# An antibody Fv against actin-related protein 2/3 complex subunit 5A

The binder covers a largely helical surface of actin-related protein 2/3 complex subunit 5A from flowering plants (Mesangiospermae). Leucines, a tyrosine and a histidine lie there beside acidic side chains and a short glycine-leucine-glycine loop.

Target sequence: MAEFVEADNAEAIIARIETKSRKIESLLKQYKHVEALKTALEGSPPKTRDERCKSANWIVVHRALMAIKDIDGMLNALDVEYYDILMKYLYRGLSTGDRPTCDQCLKIHEKLTERAGLGCILRCLTDTINTV

Starting Fv sequence: VH: DVQLQESGPSLVKPSQTLSLTCSVTGDSISSGAWSWIRKFPGNRLEYMGFVNGDGGASYNPSLKSRISITRDTSKNQYYLDLNSVTTEDTATYYCANGLLKYWGQGTLVTVSA VL: DIVLTQSPATLSVTPGNSVSLSCRASQSIIPLLHWYQQKSHESPRLLIKYASRSLSGIPSRFSGSGSGTDFTLSINSVETEDFGMYFCQQAFSYPYTFGGGTKLEIK

The predicted pose of the binder on its target:
């Protein structure tokens, strides 16, 4: 039985992502890097099969990820419910082949695995509904 | 310094349950992941499964319903139970953390009549 | 399951010479591959994480490279303490899997 239900059209989803993006830019200008990442992960992944929406949200998450300098501090501040979401985006980043992105994602992957355990990876890779 | 040490019997009869304990010092098992790995004669390594600090576990499908990995956070120990063993389960058993960075010394378990 | 194929199975080398050990994955694992050394009667020792990142305390003669499906562990100027088994392990997906190993022996 298919459980995927698309709640909004793509234009509405993209508009919410753009609003989130503006908030993130403001937070980054204030050097509030962890808050920017929390904001990026809220409502992620968008509940849609539309790749435009997924890619738009990835761009926002990626910007916030690349701003993180204190990974331990970020993981301490991040609610554990976001660990699975973060892991999904790390695997997306590692798949890009972009060296700066991969380097950052590997650093976070190692520390997140230490903190969250292997179940986080398993849930990330077996979830066919909330894909990034 | 994180240290892991396996303990348990070195000889188990076929059809019995192999039960091992891993004692962890230098870190709390209440977070992260805690693994069991075995090495067969002939140098083949098999990842058996893990338990997270919250008690959730997952197992290699090759072991299916024969395996159970549990933990006791008050003792800082986690455990392997492998049911219905055969001579093919003869191996050196290791405990290790989730990243497989810290390993125990290993314990040889022989399954023989 | 992701299969890791290591070659050669045995590598005989005179100390002072350099060697390369191969690990090939059955699908892309990006750089999520680790290398271990295991000497007789010891537990595995993590040498290289994420294909190319050496752990603290590992001699500089050990280096790793590769991404995707083809990975290499290089040992520049092998020393007598280097002989033993070398295993690769993929950390891309569950369950983790290991290669069949390469035995490095002194010629």
């Amino acid at each position: 039985m298919a459980e995927f239900v698309e709640a909004d059209n793509a234009e509405a989803i993209i508009a919410r992502i753009e609003t989130k993006s503006r908030k993130i830019e403001s937070l980054l200008k204030q050097y509030k890097h962890v808050e920017a990442l929390k904001t990026a992960l809220e409502g992620s992944p968008p509940k849609t099969r539309d790749e435009r929406c997924k890619s738009a949200n990835w761009i926002v998450v990626h910007r916030a990820l690349m701003a993180i300098k204190d990974i331990d501090g970020m993981l301490n501040a991040l609610d554990v419910e976001y660990y699975d979401i973060l892991m999904k985006y790390l695997y997306r980043g590692l798949s890009t082949g972009d060296r700066p992105t991969c380097d950052q994602c590997l650093k976070i992957h190692e520390k997140l695995t230490e903190r969250a355990g292997l179940g986080c990876i398993l849930r990330c890779l077996t979830d066919t509904i909330n894909t990034v | 310094d994180v240290q892991l040490q396996e303990s348990g019997p070195s000889l188990v009869k076929p059809s019995q349950t192999l039960s091992l304990t891993c004692s962890v010092t230098g870190d709390s098992i209440s977070s992260g992941a805690w693994s069991w790995i075995r090495k067969f004669p002939g140098n083949r390594l098999e990842y058996m499964g893990f338990v997270n600090g919250d008690g959730g576990a997952s197992y290699n499908p090759s072991l299916k319903s024969r395996i159970s990995i549990t933990r006791d956070t008050s003792k800082n120990q986690y455990y392997l139970d492998l049911n219905s063993v055969t001579t093919e389960d003869t191996a050196t058993y290791y405990c290790a953390n989730g990243l497989l960075k810290y390993w125990g010394q290993g314990t040889l378990v022989t399954v023989s009549a | 399951d992701i299969v890791l194929t290591q070659s050669p199975a045995t590598l005989s080398v005179t100390p002072g010479n350099s060697v390369s050990l191969s690990c090939r994955a059955s699908q892309s694992i990006i750089p999520l591959l680790h290398w271990y050394q295991q000497k007789s009667h010891e537990s595995p020792r993590l040498l290289i994480k994420y294909a190319s990142r050496s752990l603290s305390g590992i001699p500089s003669r050990f280096s790793g490279s590769g991404s995707g499906t083809d990975f290499t562990l290089s040992i520049n100027s092998v020393e007598t303490e280097d002989f033993g088994m070398y295993f690769c392990q993929q950390a891309f997906s569950y369950p983790y899997t290991f290669g069949g190993g390469t035995k490095l022996e002194i010629k």

Binder residues are marked HC (heavy chain) or LC (light chain), and numbering is sequential along each chain. Every structure and every effect on binding here is computed, not measured.

Initially, the LC loops cover target Tyr91, Leu94, Leu106, His109 and Glu110, while HC CDR3 rests on target Thr113 and Glu114. Both chains meet around target Leu118 in the loop.

## The helix from target Leu106 to Glu114

The first variant combines LC Tyr50Asp with LC Ser93Arg, and the predicted verdict is a loss. In the starting design, LC Tyr50 in CDR2 lies against target Leu106, His109 and Glu110, hydrogen bonding to the histidine and the glutamate's backbone. LC Ser93 in CDR3 only grazes target Leu125. The variant cannot be placed reliably. Trading a ring for a carboxylate near target Glu110 may be costly, although the arginine could also contribute. The starting design stays.

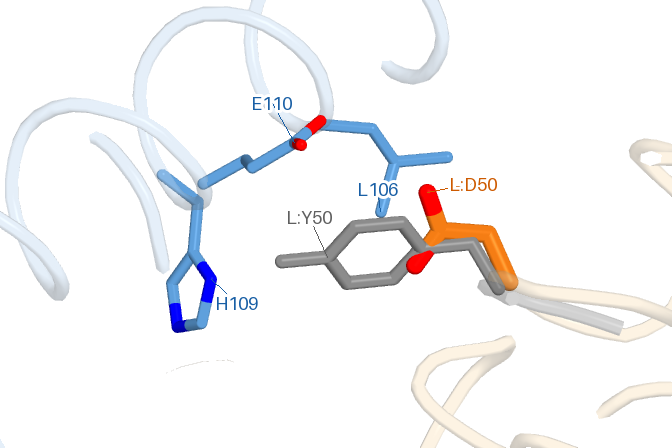
LC Tyr50Asp beside target Leu106, His109 and Glu110, with the old side chain gray, the new one orange and target residues blue. Only one of the repeated predictions is pictured each time, with dashes for its possible hydrogen bonds; the description keeps to bonds found in a majority of the models.

Against the target, HC Gly32Lys makes for a better predicted binder. The CDR1 glycine scarcely reaches target Glu114, Arg115 and Gly117, whereas lysine lies along Glu114 and forms a salt bridge with it, which probably explains the gain. Elsewhere, HC Tyr47 picks up target Leu118 and LC Leu32 picks up target His109, while HC Ala33 releases target Gly117 and Leu118. This variant becomes the running best.

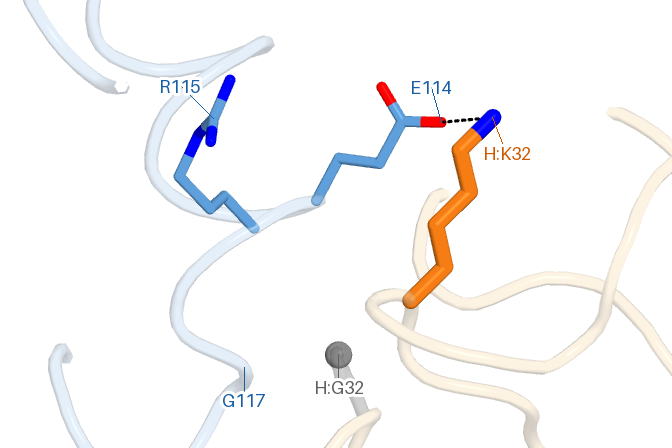
HC Gly32Lys with target Glu114, Arg115 and Gly117.

With HC Leu99Thr, predicted binding stays about where it was. The CDR3 leucine contacts target Glu110, Thr113 and Glu114, and the shorter threonine keeps Thr113 and Glu114. Leucine's extra reach thus seems dispensable, but the change is not kept.

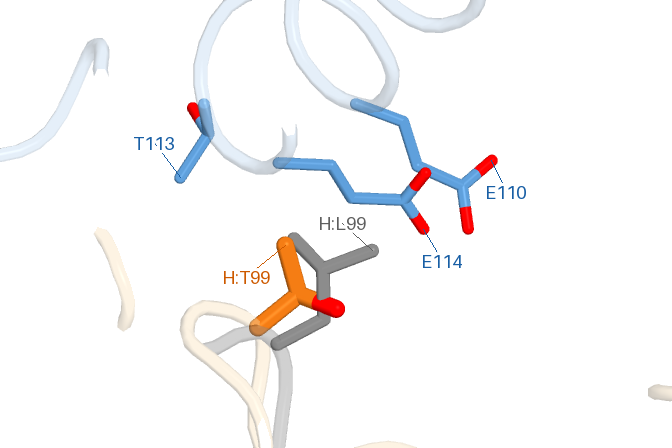
HC Leu99Thr with target Glu110, Thr113 and Glu114.

The pairing of HC Asn52Gln and LC Tyr50His appears roughly inconsequential for modelled binding. In HC CDR2, glutamine preserves asparagine's hydrogen bond to the backbone of target Ala116 and adds packing on target Gly117. The histidine still covers target Leu106 and Glu110 but lacks tyrosine's hydrogen bonds and its contact with target His109. LC Leu32 also loses target Leu94. Gains and losses may cancel, and the running best stands.

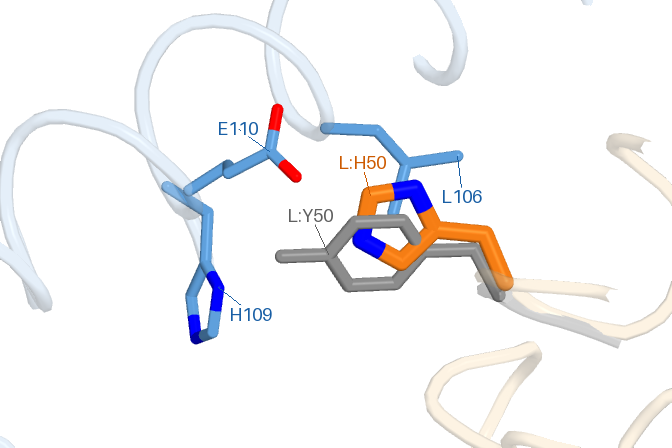
LC Tyr50His with target Leu106, His109 and Glu110.

## Around target Tyr91 and the adjoining helices

For LC Ala91Thr, the computed verdict is a large loss. This CDR3 alanine sits at the edge of contact with target Tyr91 and His109, and with threonine no dependable complex emerges. Such light contacts do not explain the result, though there may be too little room for a branched side chain.

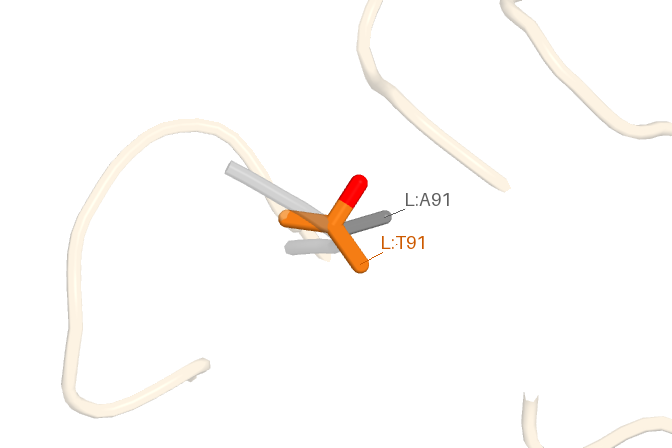
LC Ala91Thr, with no target residue close enough to be drawn.

LC Tyr50Gly makes for a worse binder in the prediction. Tyrosine's packing and hydrogen bonds vanish, leaving a marginal approach to target Leu106. LC Pro31 gains target Leu94, while HC Tyr47 loses target Leu118. As a lone change, this points to the value of the tyrosine side chain, although glycine may also loosen the loop.

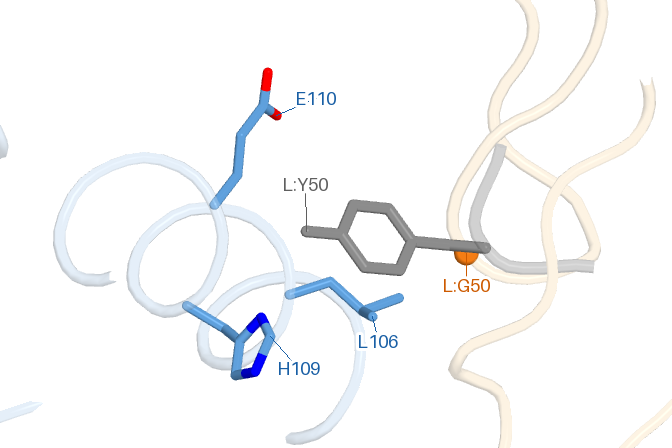
LC Tyr50Gly with target Leu106, His109 and Glu110.

With HC Gly98Leu and LC Phe92Trp, expected binding goes down sharply. In the running best, HC Gly98 just reaches target Leu118, while LC Phe92 rests on target Tyr91 and Leu125 and hydrogen bonds to that tyrosine through its own backbone. The variant has no trustworthy placement. Both changes add bulk to CDR3 loops, so either could cause crowding.

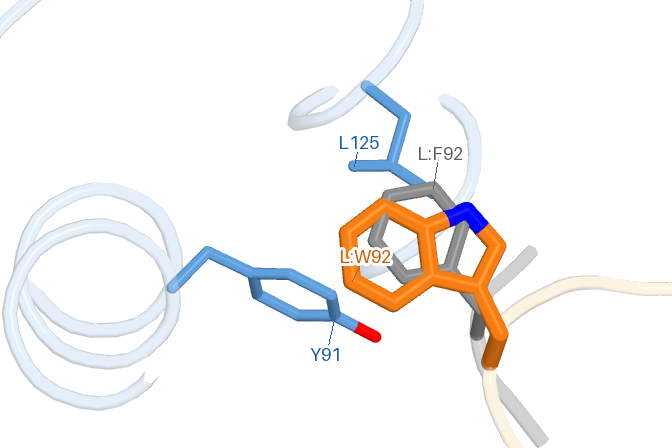
LC Phe92Trp with target Tyr91 and Leu125.

Together, HC Leu99Tyr and LC Tyr94Phe appear to matter little for predicted binding. The new HC tyrosine keeps target Glu114 but gives up Glu110 and Thr113, and the LC phenylalanine keeps target Leu122 but gives up Leu118. HC Tyr47 also leaves target Leu118, whose backbone gains a possibly compensating hydrogen bond from HC Asn52. Neither change is kept.

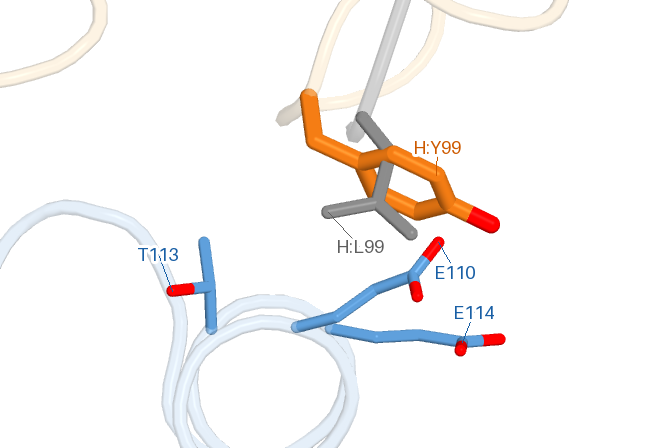
HC Leu99Tyr with target Glu110, Thr113 and Glu114.

The next variant carries HC Lys32Arg, LC Ala91His and LC Phe92Met, and the predicted verdict is a large loss. No reliable pose shows whether arginine preserves lysine's salt bridge to target Glu114. Methionine removes the ring lying on target Tyr91 and Leu125, and histidine greatly enlarges LC position 91. Crowding there would agree with the threonine result, but no single change can be blamed.

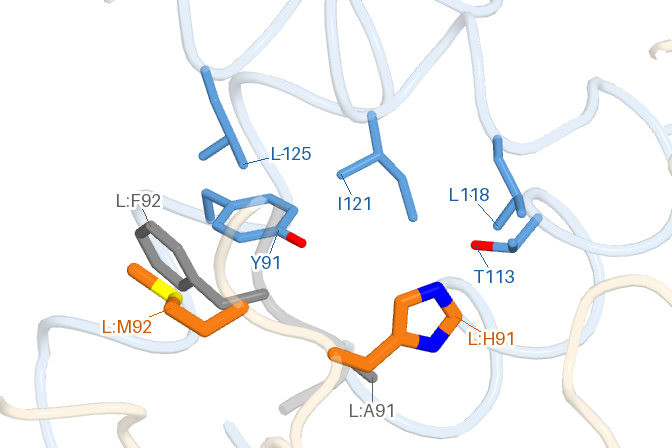
LC Phe92Met and LC Ala91His with target Tyr91, Thr113, Leu118, Ile121 and Leu125.

Combining LC Ile30Leu with LC Leu32Tyr makes for a far worse modelled binder. Both original CDR1 residues nestle against target Tyr91 and Leu94, and LC Leu32 also meets target His109. The variant cannot be positioned with confidence. This hydrophobic patch may demand a particular shape, which either altered branching or a large ring could disturb.

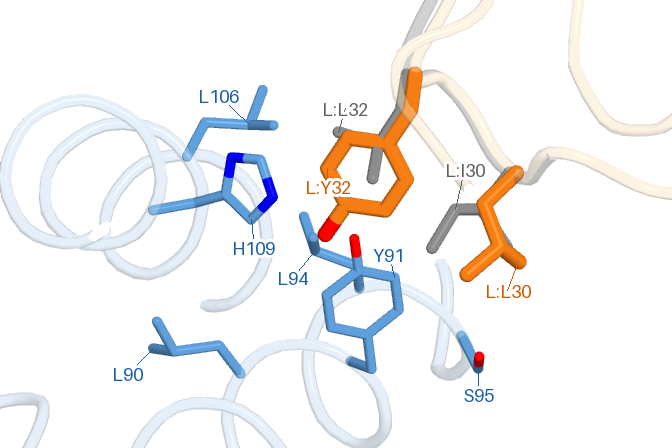
LC Leu32Tyr and LC Ile30Leu, laid onto the earlier design's pose, with target Leu90, Tyr91, Leu94, Ser95, Leu106 and His109.

## The target Leu118 loop and the surfaces beside it

With HC Asn52Ser and LC Tyr96Leu, predicted binding goes up. Serine gives up asparagine's hydrogen bond to target Ala116 and only brushes that residue, while leucine in LC CDR3 contacts target Leu118 as tyrosine did. A backbone-to-backbone hydrogen bond appears between HC Ala33 and target Glu114. Smaller side chains may let the main chains approach, though their separate effects are unknown. Both changes join HC Lys32 in the running best.

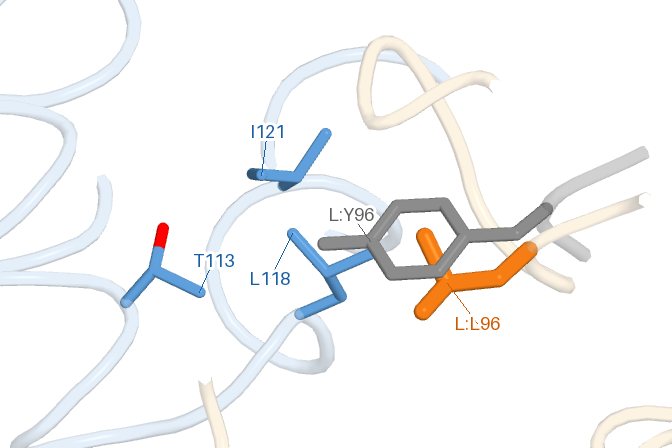
LC Tyr96Leu with target Thr113, Leu118 and Ile121.

LC Tyr50His with LC Ser93Ala appears strongly detrimental to computed binding. In the running best, LC Tyr50 retains its packing and its hydrogen bonds to target His109 and Glu110, and LC Ser93 now rests on target Leu125. The variant yields no credible pose. Since histidine was tolerated earlier, the loss may reflect the alanine, the altered background or the absence of HC Gln52.

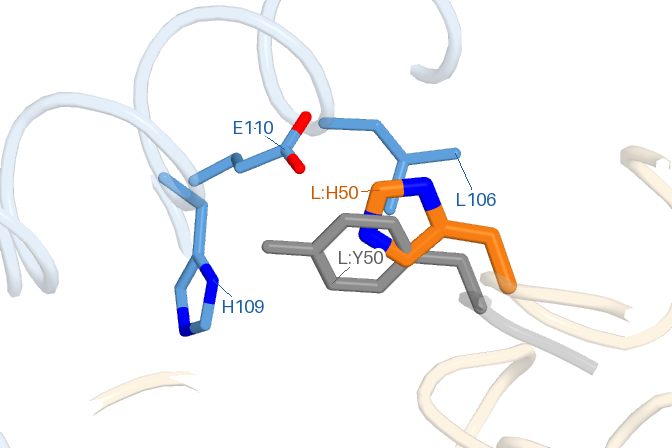
LC Tyr50His beside target Leu106, His109 and Glu110.

For HC Leu99Thr with LC Tyr94Gln, the predicted verdict is a gain. Threonine again keeps target Thr113 and Glu114 while releasing Glu110, and glutamine keeps target Leu118 while releasing Leu122. These reduced contacts do not explain the improvement. Threonine's earlier neutrality hints at a role for glutamine, but the background has since changed. Both are carried forward.

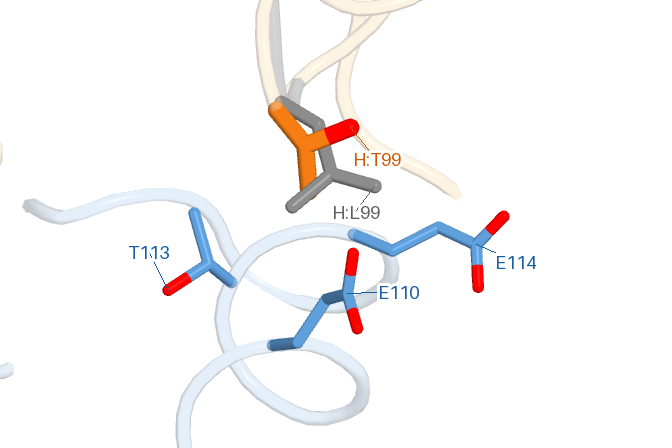
HC Leu99Thr beside target Glu110, Thr113 and Glu114.

## The helical face under the LC loops

LC Leu32His makes for a much worse predicted binder. Leucine fits against target Tyr91, Leu94 and His109, whereas the histidine variant has no well-defined placement. A flat, polar ring probably suits this largely hydrophobic site poorly. The earlier variant containing LC Leu32Tyr is also consistent with a preference for an aliphatic side chain.

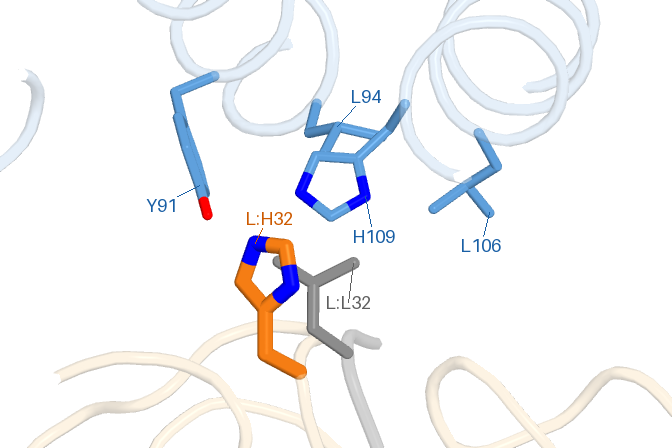
LC Leu32His with target Tyr91, Leu94, Leu106 and His109.

With HC Ser58Tyr, LC Pro31Val and LC Ser93Gln, modelled binding rises. Valine settles against target Leu106, which proline only skimmed. Glutamine lightly reaches target Leu118, Leu122 and Leu125, where serine by now has no stable contact, and neither residue at HC position 58 steadily engages the target. HC Gly53 loses a backbone hydrogen bond with target Arg115, and LC Leu96 loses target Leu118. Valine's hydrophobic packing is a plausible contributor, but it is not isolated. All three changes enter the running best.

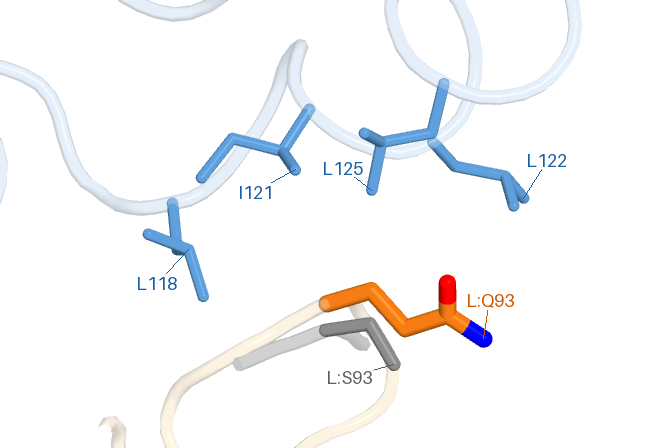
LC Ser93Gln with target Leu118, Ile121, Leu122 and Leu125.

In this background, LC Tyr50Gly appears severely detrimental to predicted binding. Tyrosine's contacts with target Leu106, His109 and Glu110 again shrink to a faint touch on Leu106. Also lost are the hydrogen bonds from HC Ala33 to target Arg115 and from LC Gln94 to target Leu118, along with the packing of HC Ser52 on target Ala116. The tyrosine may therefore help seat both chains, and it is retained.

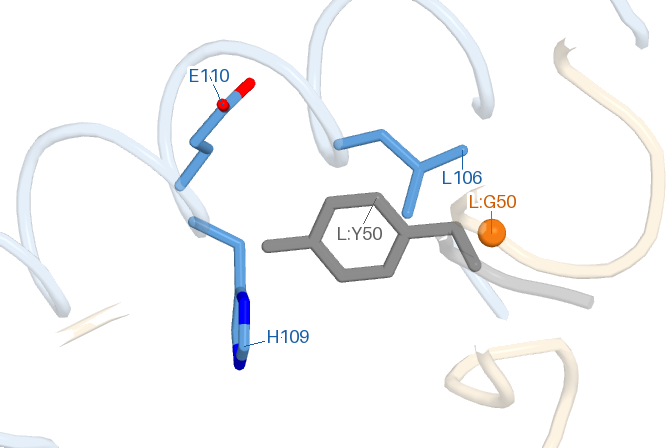
LC Tyr50Gly beside target Leu106, His109 and Glu110.

## The interface as a whole

The overall best design carries HC Gly32Lys, Asn52Ser, Ser58Tyr and Leu99Thr, with LC Pro31Val, Ser93Gln, Tyr94Gln and Tyr96Leu. It is predicted to bind far better than the starting Fv, through a confidently modelled interface.

Final Fv sequence: VH: DVQLQESGPSLVKPSQTLSLTCSVTGDSISSKAWSWIRKFPGNRLEYMGFVSGDGGAYYNPSLKSRISITRDTSKNQYYLDLNSVTTEDTATYYCANGTLKYWGQGTLVTVSA VL: DIVLTQSPATLSVTPGNSVSLSCRASQSIIVLLHWYQQKSHESPRLLIKYASRSLSGIPSRFSGSGSGTDFTLSINSVETEDFGMYFCQQAFQQPLTFGGGTKLEIK

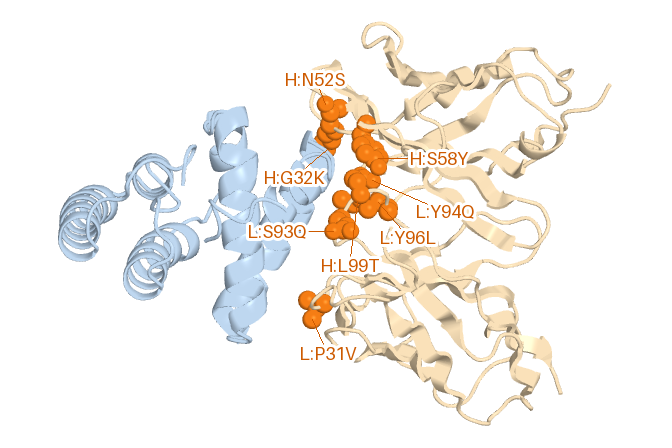
The final complex, with the target pale blue, the binder pale orange and side chains that differ from the start as orange spheres.

On the helical face, the predictions favor closely fitted hydrophobic packing. Aliphatic LC Ile30 and Leu32 cover target Tyr91 and Leu94, LC Val31 meets target Leu106, and aromatic LC Phe92 spans target Tyr91 and Leu125. At LC position 50 they favor tyrosine, which both packs and hydrogen bonds at target His109 and Glu110.

Opposite the target's acidic residues, they favor basic side chains. LC Lys49 forms a salt bridge with target Glu110, as LC Arg53 does with target Asp103 despite the nearby target Arg99. HC Lys32 gives the only gain traced to a single change, although its salt bridge to target Glu114 is reduced to packing in the final model.

Around the target loop, they favor modest side chains and backbone hydrogen bonds. HC Ala33 bonds to the main chain of target Glu114 and Arg115, and LC Gln94 to that of target Leu118. HC Ser52 and Thr99 pack alongside, while the ring of HC Phe50 covers target Ala116 through Leu118.

The predictions disfavor stripping the ring from LC position 50, placing a polar ring at LC position 32, and enlarging LC Ala91. Added bulk at HC Gly98 and LC Phe92 is also disfavored, at least in combination.